Biochemist: The target is Immunity protein 42 from Bacillota: MIIGDKSEFAIEYELASDYGGVWMFGGICYFIKGKQIGDYELGTSLRDVMFHLHNMIRDNGKRIHEELFHLSKFELFNRLNDVLYGYKDSEYEEVGLQEMWARFDIVPRVDIFDESKVFLVEDKNQSRIVFREGISQGLRGINEAYINKGEFDRVICETYKQLDNIYDLELMKQP

The starting design is a 69-residue minibinder: MRRRRYIVRINPNGIIIIYSPDFLIVSQGGRQYFVALRIGDRRYFFYIVANDEEELLAVADLFEELVER

Folding the sequences together gives this model.
Amino acid sequence: MIIGDKSEFAIEYELASDYGGVWMFGGICYFIKGKQIGDYELGTSLRDVMFHLHNMIRDNGKRIHEELFHLSKFELFNRLNDVLYGYKDSEYEEVGLQEMWARFDIVPRVDIFDESKVFLVEDKNQSRIVFREGISQGLRGINEAYINKGEFDRVICETYKQLDNIYDLELMKQP
Amino acid sequence: MRRRRYIVRINPNGIIIIYSPDFLIVSQGGRQYFVALRIGDRRYFFYIVANDEEELLAVADLFEELVER
């Protein structure tokens, strides 16, 4: 199943033939301007992805931040990465908490994304994504993409709806 | 004797994730954790605060007891 436009933003998923009931084991990845993010072939629990998407949807429309949006890609990525994933203090730790920078992290915390870091910030007109894969994924350095505002929001809502429907059906099969 | 039917995983970034058929607990930064919890037909999504791994596992044990009722 492909939701969205791979040349803009898309999510692709597929349940494994033996997907384990409510666990919903399967493949999933993002596409950002045609770039695949996440290890589709490794597989994960699509139930857990659906739970993460529920949380992300709460912040739909709330990722506008003019100051962050206009930083260089390296500064934007590093500030968010240091606050959200750093093991030591960042000079932005306090402001990151006050402004809830966790909402800019758009990767579900499941194993196929363990080497991925993907952040999204918006202005009035666009969504800006800054992202890096680990070296084992073949991507190097910090990448960026600009996509139509609201496209990420729409794609995760539809993905959540589809996965939630599958999960509801699996729950009905339980004794 | 304590029986745990949930799985604890720590990813390469040090993020703690706890899996069960009935709940998920995931680090959100600092001492805050996202929780998805199913009891019967109802689903609950909320945040908790745990000061260390021992407190976090105690919460997971509590959720496991709640879902077994």

Where do they meet?

Structural biologist: The binder lays its strands and loops across target helices and loops. Its nonpolar side chains gather around the target's Phe51, and the site also includes Trp23, Tyr85, Arg109 and two acidic patches, Asp111/Asp114 and Asp164/Asp168. Every structure and effect here comes from a computed assessment of the interface, not from measurement.

Biochemist: What happens with Arg9→Met and Phe45→Tyr in the binder?

Structural biologist: Predicted affinity falls. Arg9 forms a salt bridge with the target's Asp114, while Phe45 rests against its Phe51 and His54. Methionine removes the charge and tyrosine adds a hydroxyl, but the mutant has no reliable placement to show which matters. The starting sequence remains the working design.

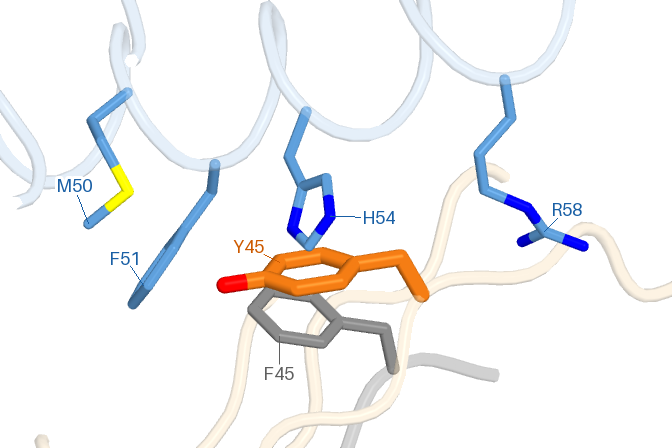
Phe45→Tyr beside target Phe51, His54 and Arg58, with the old side chain gray, the new one orange and target residues blue. Only one of the repeated predictions is pictured each time, with dashes for its possible hydrogen bonds; the text counts only contacts that most of the models share.

Biochemist: How about Ile15→Asp with Leu24→Met?

Structural biologist: That is a predicted loss. Both are strand positions: Ile15 touches target Tyr85 and Arg109, and Leu24 touches Asp48 and Phe51. The new contacts are uncertain, and this pair cannot separate the added charge from the more flexible methionine.

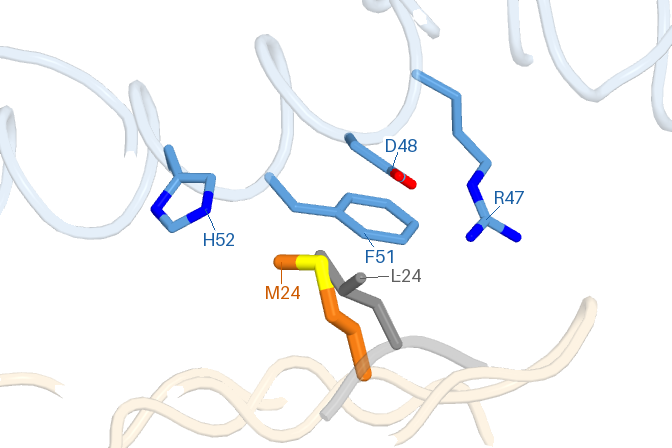
Leu24→Met near target Asp48, Phe51 and His52.

Biochemist: And Asn11→Ile with Pro21→Gln?

Structural biologist: They are expected to hurt. Asn11 only grazes target Asp114, whereas Pro21 lies against target Trp23 and makes a backbone hydrogen bond to Arg47. The mutant's position is unresolved, leaving the cause open.

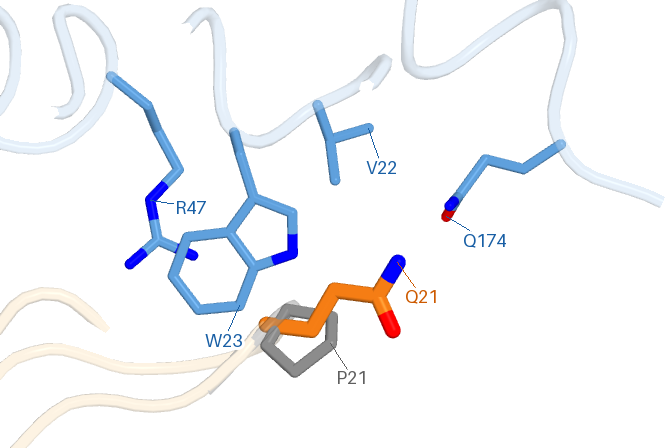
Pro21→Gln near target Val22, Trp23 and Arg47.

Biochemist: What do Val26→His and Arg43→Asp do?

Structural biologist: Predicted affinity is lower. Val26 nestles against target His52 and Arg109, and Arg43 forms salt bridges with Asp164 and Asp168. No dependable complex emerges, but aspartate would plausibly repel those acids, and histidine may also fit poorly.

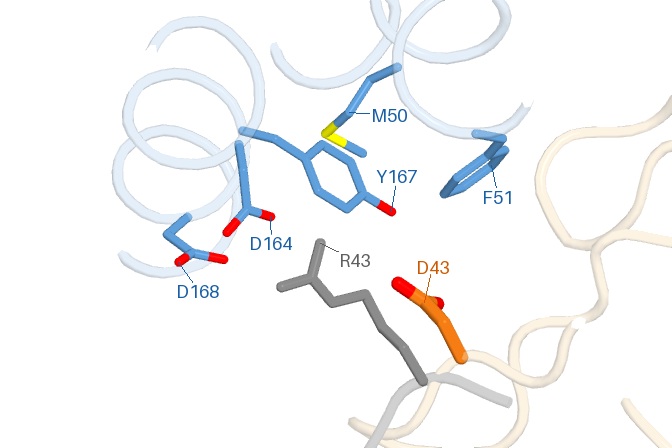
Arg43→Asp beside target Asp164, Tyr167 and Asp168.

Biochemist: What about Asn11→Tyr and Phe34→Trp?

Structural biologist: Predicted affinity falls. Asn11 is peripheral, but Phe34 sits on a strand against target Phe51 and Asn55. A larger ring might crowd that spot, although the mutant cannot be placed well enough to tell.

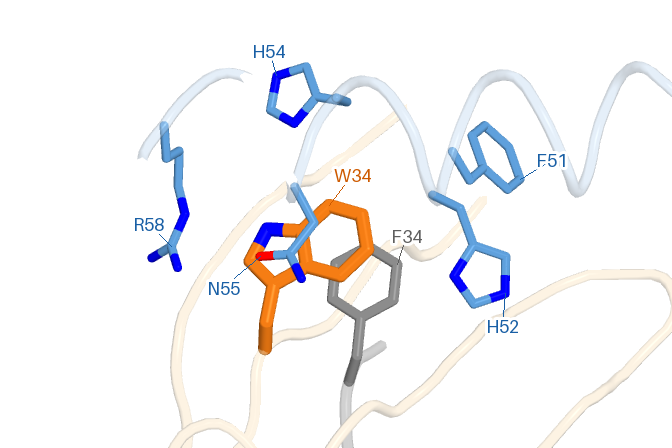
Phe34→Trp near target Phe51, His52 and Asn55.

Biochemist: And Leu24→Gln with Arg43→Tyr?

Structural biologist: The pair gives a predicted loss. Glutamine puts a polar group where leucine meets target Phe51, and tyrosine cannot reproduce arginine's salt bridges to Asp164 and Asp168. Either could be costly; the new arrangement is unclear.

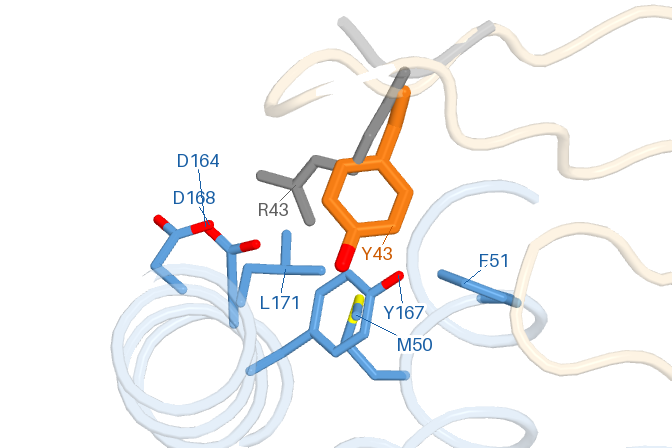
Arg43→Tyr, overlaid on the earlier design's pose, near target Asp164, Tyr167 and Asp168.

Biochemist: How does Asn11→Val with Asp22→Glu fare?

Structural biologist: Its predicted affinity is lower. Asn11 and the loop residue Asp22 merely brush target Asp114 and Arg47, respectively. Such light contacts do not explain why this mutant lacks a convincing placement.

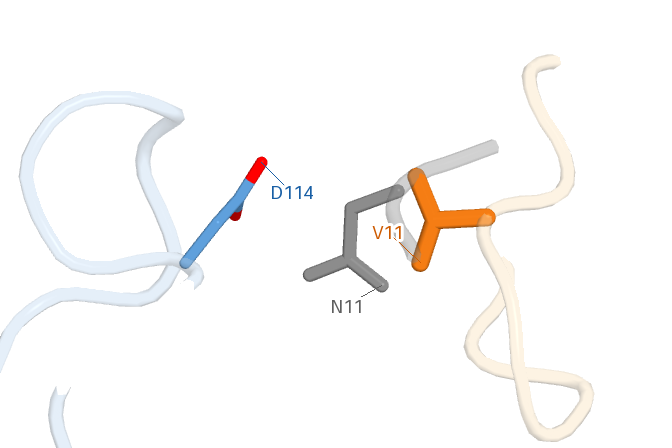
Asn11→Val beside target Asp114.

Biochemist: What if Asp22→Glu comes with Arg9→Lys?

Structural biologist: Predicted affinity is essentially unchanged, so the working design stays. Lys9 keeps the salt bridge to target Asp114 while giving up arginine's contact with Asp111, and Glu22 still just skims Arg47. Positive charge may be what counts at position 9. The result also casts suspicion on Val11 in the previous mutant.

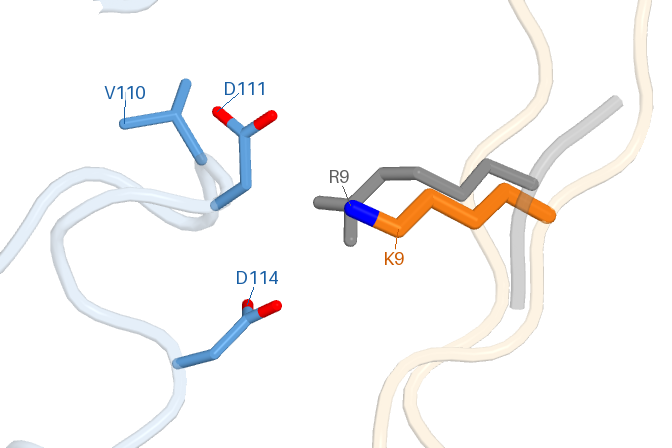
Arg9→Lys near target Asp111 and Asp114.

Biochemist: What comes of Ser20→Trp and Arg38→Trp?

Structural biologist: They are expected to hurt. Ser20 makes a backbone hydrogen bond to target Arg47, and Arg38 leans on Leu171. Bulky rings may be hard to accommodate on these strands, though there is no trustworthy geometry to confirm it.

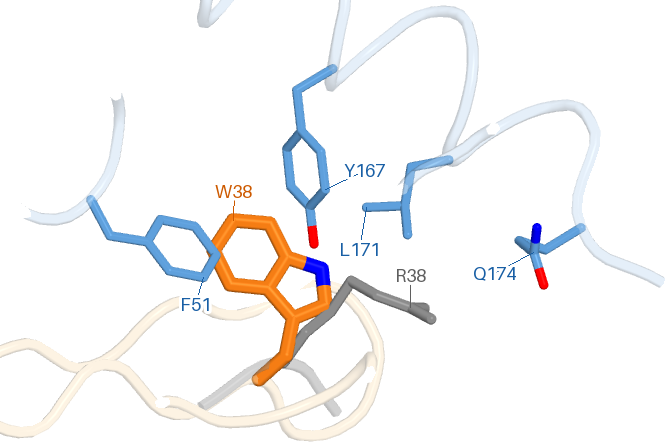
Arg38→Trp near target Phe51, Tyr167 and Leu171.

Biochemist: And Arg38→Trp with Phe45→Gln?

Structural biologist: Again predicted affinity falls. Besides altering the contact with target Leu171, this removes the ring lying against Phe51 and His54. Lost aromatic packing is a reasonable guess, but the mutant's contacts are unresolved.

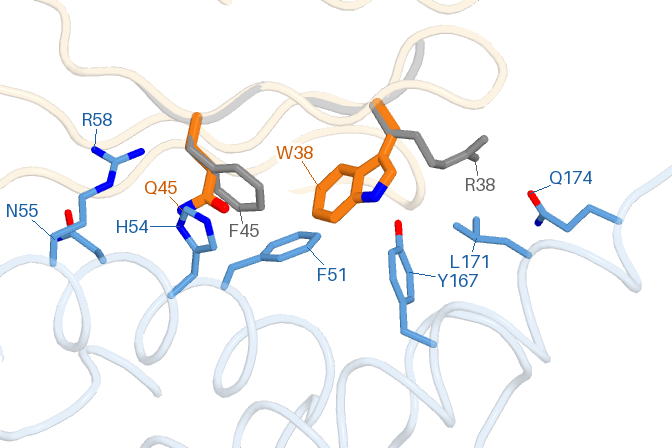
Phe45→Gln and Arg38→Trp, overlaid on the earlier design's pose, near target Phe51, His54 and Leu171.

Biochemist: What about Asn13→Lys with Ile15→Asp?

Structural biologist: That brings a large predicted gain and becomes the working design. In its loop, Asn13 touches only target Tyr85. The longer Lys13 keeps that contact, reaches Asp114, Lys117 and Ile135, and hydrogen-bonds to the backbone of Phe113 and Ser116, whose carbonyl oxygens would suit its charged tip. Asp15 gives up isoleucine's contact with Tyr85 but forms a salt bridge with target Arg109, which now also meets the binder's Ile17.

Ile15→Asp also appears in the predicted loss with Leu24→Met, so it is no guarantee of improvement. Both new side chains look well matched here, and neither can take sole credit.

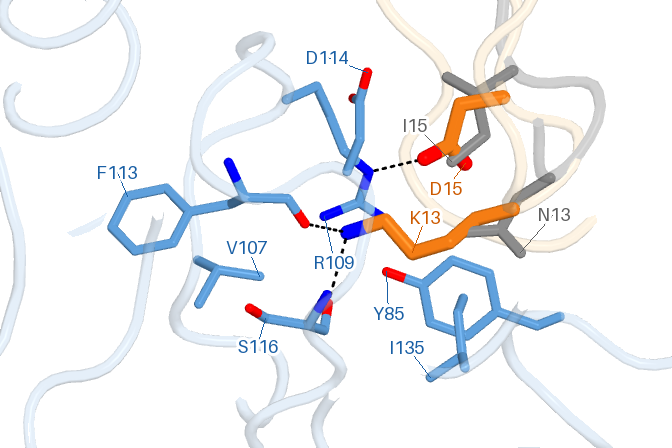
Asn13→Lys and Ile15→Asp among target Tyr85, Arg109, Phe113, Asp114 and Ser116.

Biochemist: On that background, what do Phe34→Leu and Arg43→Ile do?

Structural biologist: Predicted affinity falls sharply. Leucine removes the aromatic ring beside target Phe51 and Asn55, and isoleucine removes the charge facing Asp164 and Asp168. Both could contribute, and no credible complex is found.

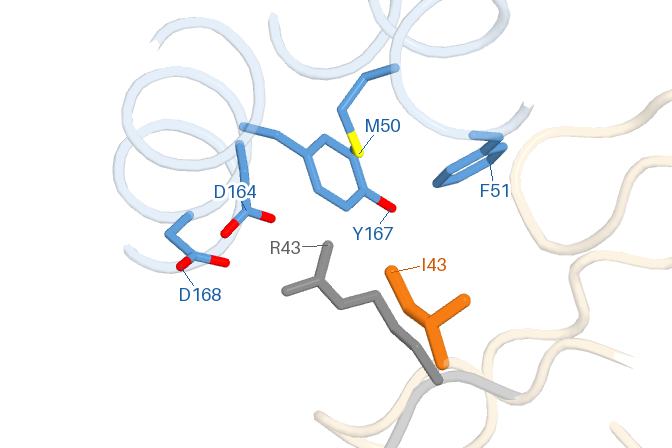
Arg43→Ile, overlaid on the earlier design's pose, near target Asp164, Tyr167 and Asp168.

Biochemist: And Asn11→Met with Phe34→Trp?

Structural biologist: A large predicted loss follows, with the binder's placement uncertain. Tryptophan may again be too big beside target Phe51 and Asn55. However, both Trp34 mutants also replace Asn11, which could matter despite its faint contact with target Asp114.

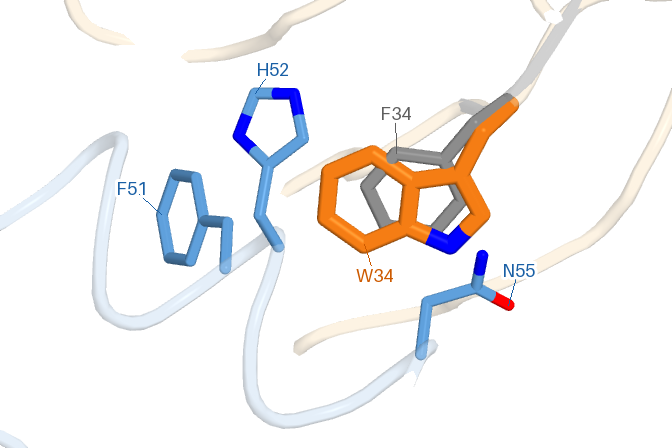
Phe34→Trp, overlaid on the earlier design's pose, near target Phe51, His52 and Asn55.

Biochemist: How about Pro21→Glu and Arg43→Lys?

Structural biologist: Predicted affinity rises, and both join the working design. Glu21 retains proline's contact with target Trp23 and its backbone hydrogen bond to Arg47. Lys43, like arginine, pairs with target Asp164 and Asp168 and lies along Tyr167. Unlike aspartate, tyrosine or isoleucine, it preserves the positive charge, which probably suits this patch. Since the partners are unchanged, the contacts do not explain the improvement itself.

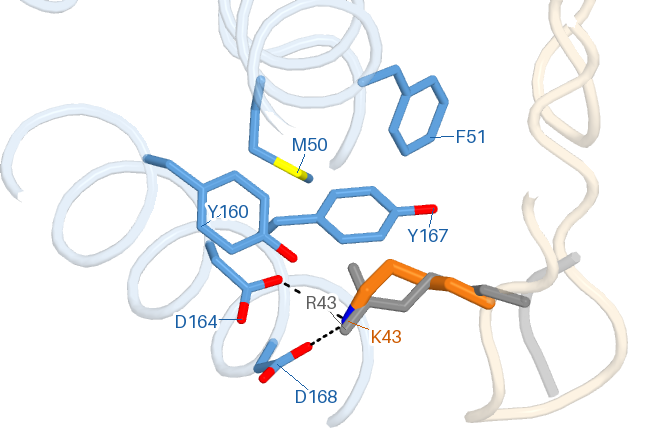
Arg43→Lys beside target Asp164, Tyr167 and Asp168.

Biochemist: What happens with Asp15→Trp and Arg38→Trp?

Structural biologist: Predicted affinity is far lower. Trp15 cannot form the salt bridge to target Arg109, and Trp38 adds bulk where arginine meets Leu171. With no reliable structure for the mutant, either remains a candidate.

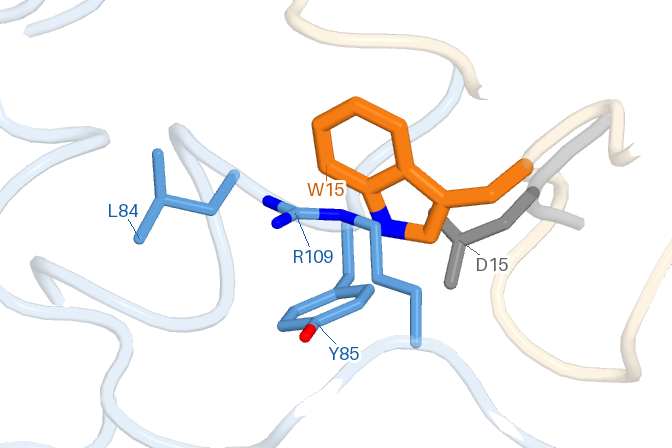
Asp15→Trp near target Leu84, Tyr85 and Arg109.

Biochemist: And Asp15→Gly with Phe34→Tyr?

Structural biologist: They are expected to hurt badly. Glycine removes the carboxylate facing target Arg109 and may loosen the strand, while tyrosine adds a hydroxyl near target Phe51 and Asn55. I infer this from the old contacts, since the new ones are uncertain.

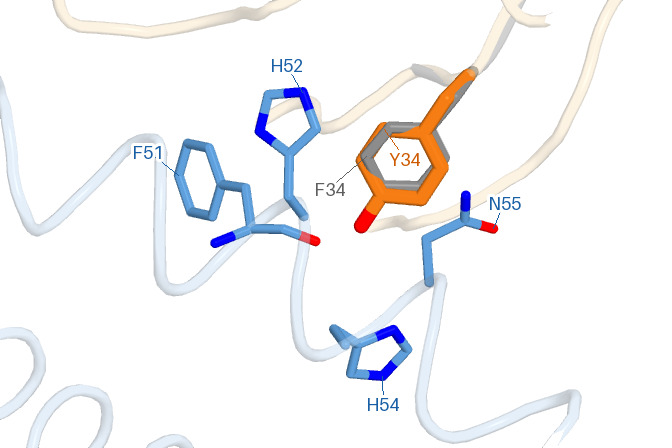
Phe34→Tyr, overlaid on the earlier design's pose, near target Phe51, His54 and Asn55.

Biochemist: What do Ile25→Leu and Asp41→Arg give?

Structural biologist: A predicted gain, and both are carried forward. Neither residue at strand position 25 touches the target steadily. In a loop, Asp41 only grazes target Leu171, whereas Arg41 rests on Met172 and hydrogen-bonds to its backbone. Elsewhere, the binder's Phe45 loses its backbone hydrogen bond to Arg58. Arginine's reach may help, but Leu25 could also act through the binder's fold.

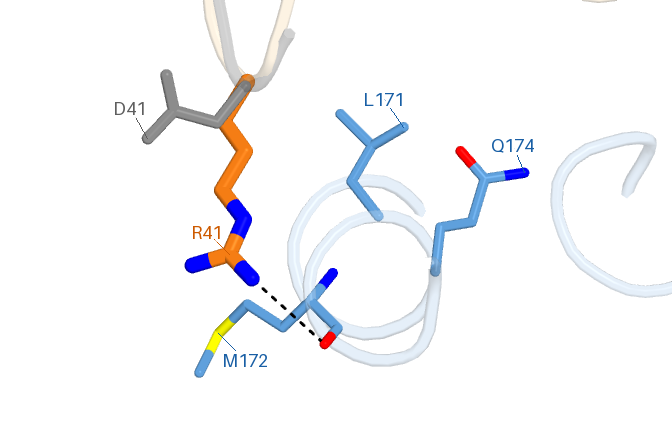
Asp41→Arg near target Leu171, Met172 and Gln174.

Biochemist: How about Tyr19→Ser with Ser27→Thr?

Structural biologist: Predicted affinity is higher, making this the working design. Tyr19 lies against target Trp23, while the smaller Ser19 only brushes Trp23, Arg47 and Asp48. Position 27 skims target Arg109 before and after, and the binder's Arg41 loses its hydrogen bond to Met172. These contacts do not account for the gain, though threonine's preference for strands might contribute.

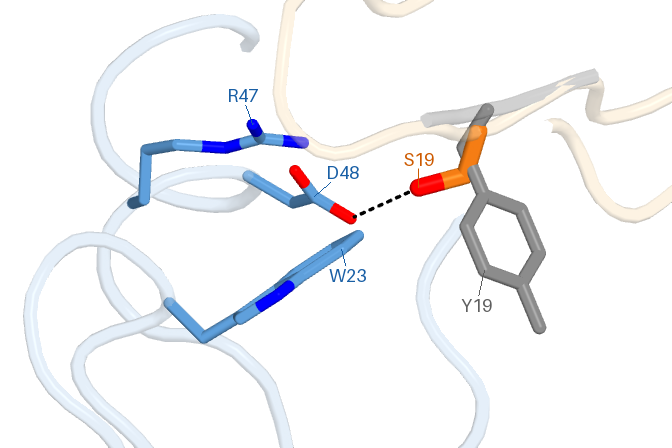
Tyr19→Ser near target Trp23, Arg47 and Asp48.

Biochemist: Which design comes out best overall?

Structural biologist: That one, with predicted affinity far above the start and a confidently modelled interface. It carries Asn13→Lys, Ile15→Asp, Tyr19→Ser, Pro21→Glu, Ile25→Leu, Ser27→Thr, Asp41→Arg and Arg43→Lys.

Its sequence is: MRRRRYIVRINPKGDIIISSEDFLLVTQGGRQYFVALRIGRRKYFFYIVANDEEELLAVADLFEELVER

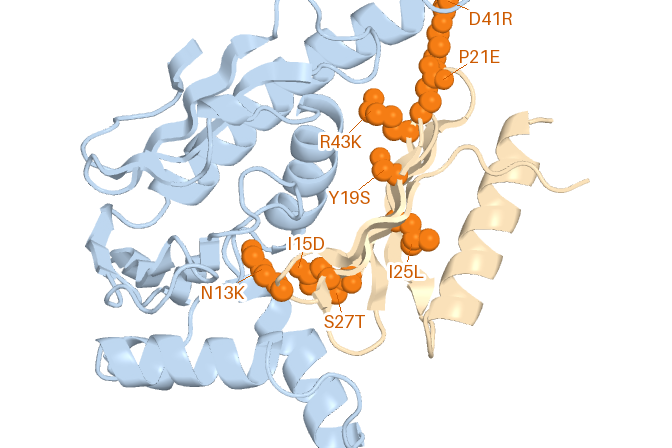
The final complex, with the target pale blue, the binder pale orange and side chains that differ from the start as orange spheres.

Biochemist: So what does this target want from a binder?

Structural biologist: The predictions favor a nonpolar center surrounded by matched charges. The binder's Leu24, Phe34, Ala36 and Phe45 enclose target Phe51, with Val26 against His52, while its Gln28 and Tyr47 hydrogen-bond to target Asn55. Positive side chains suit position 9, facing Asp114, and position 43, facing Asp164 and Asp168. The largest predicted gain pairs a lysine at 13, reaching the target backbone at Phe113 and Ser116, with an aspartate at 15 opposite Arg109. At the edges, positions 20 and 21 keep backbone hydrogen bonds to target Arg47, and arginine at 41 reaches Met172.

They disfavor mutants that remove those matched charges, replace Leu24, Phe34 or Phe45, put tryptophan at 38, or exchange Asn11 for a more hydrophobic residue. Because the substitutions all come in pairs, these preferences are firmer for the combinations than for any single position.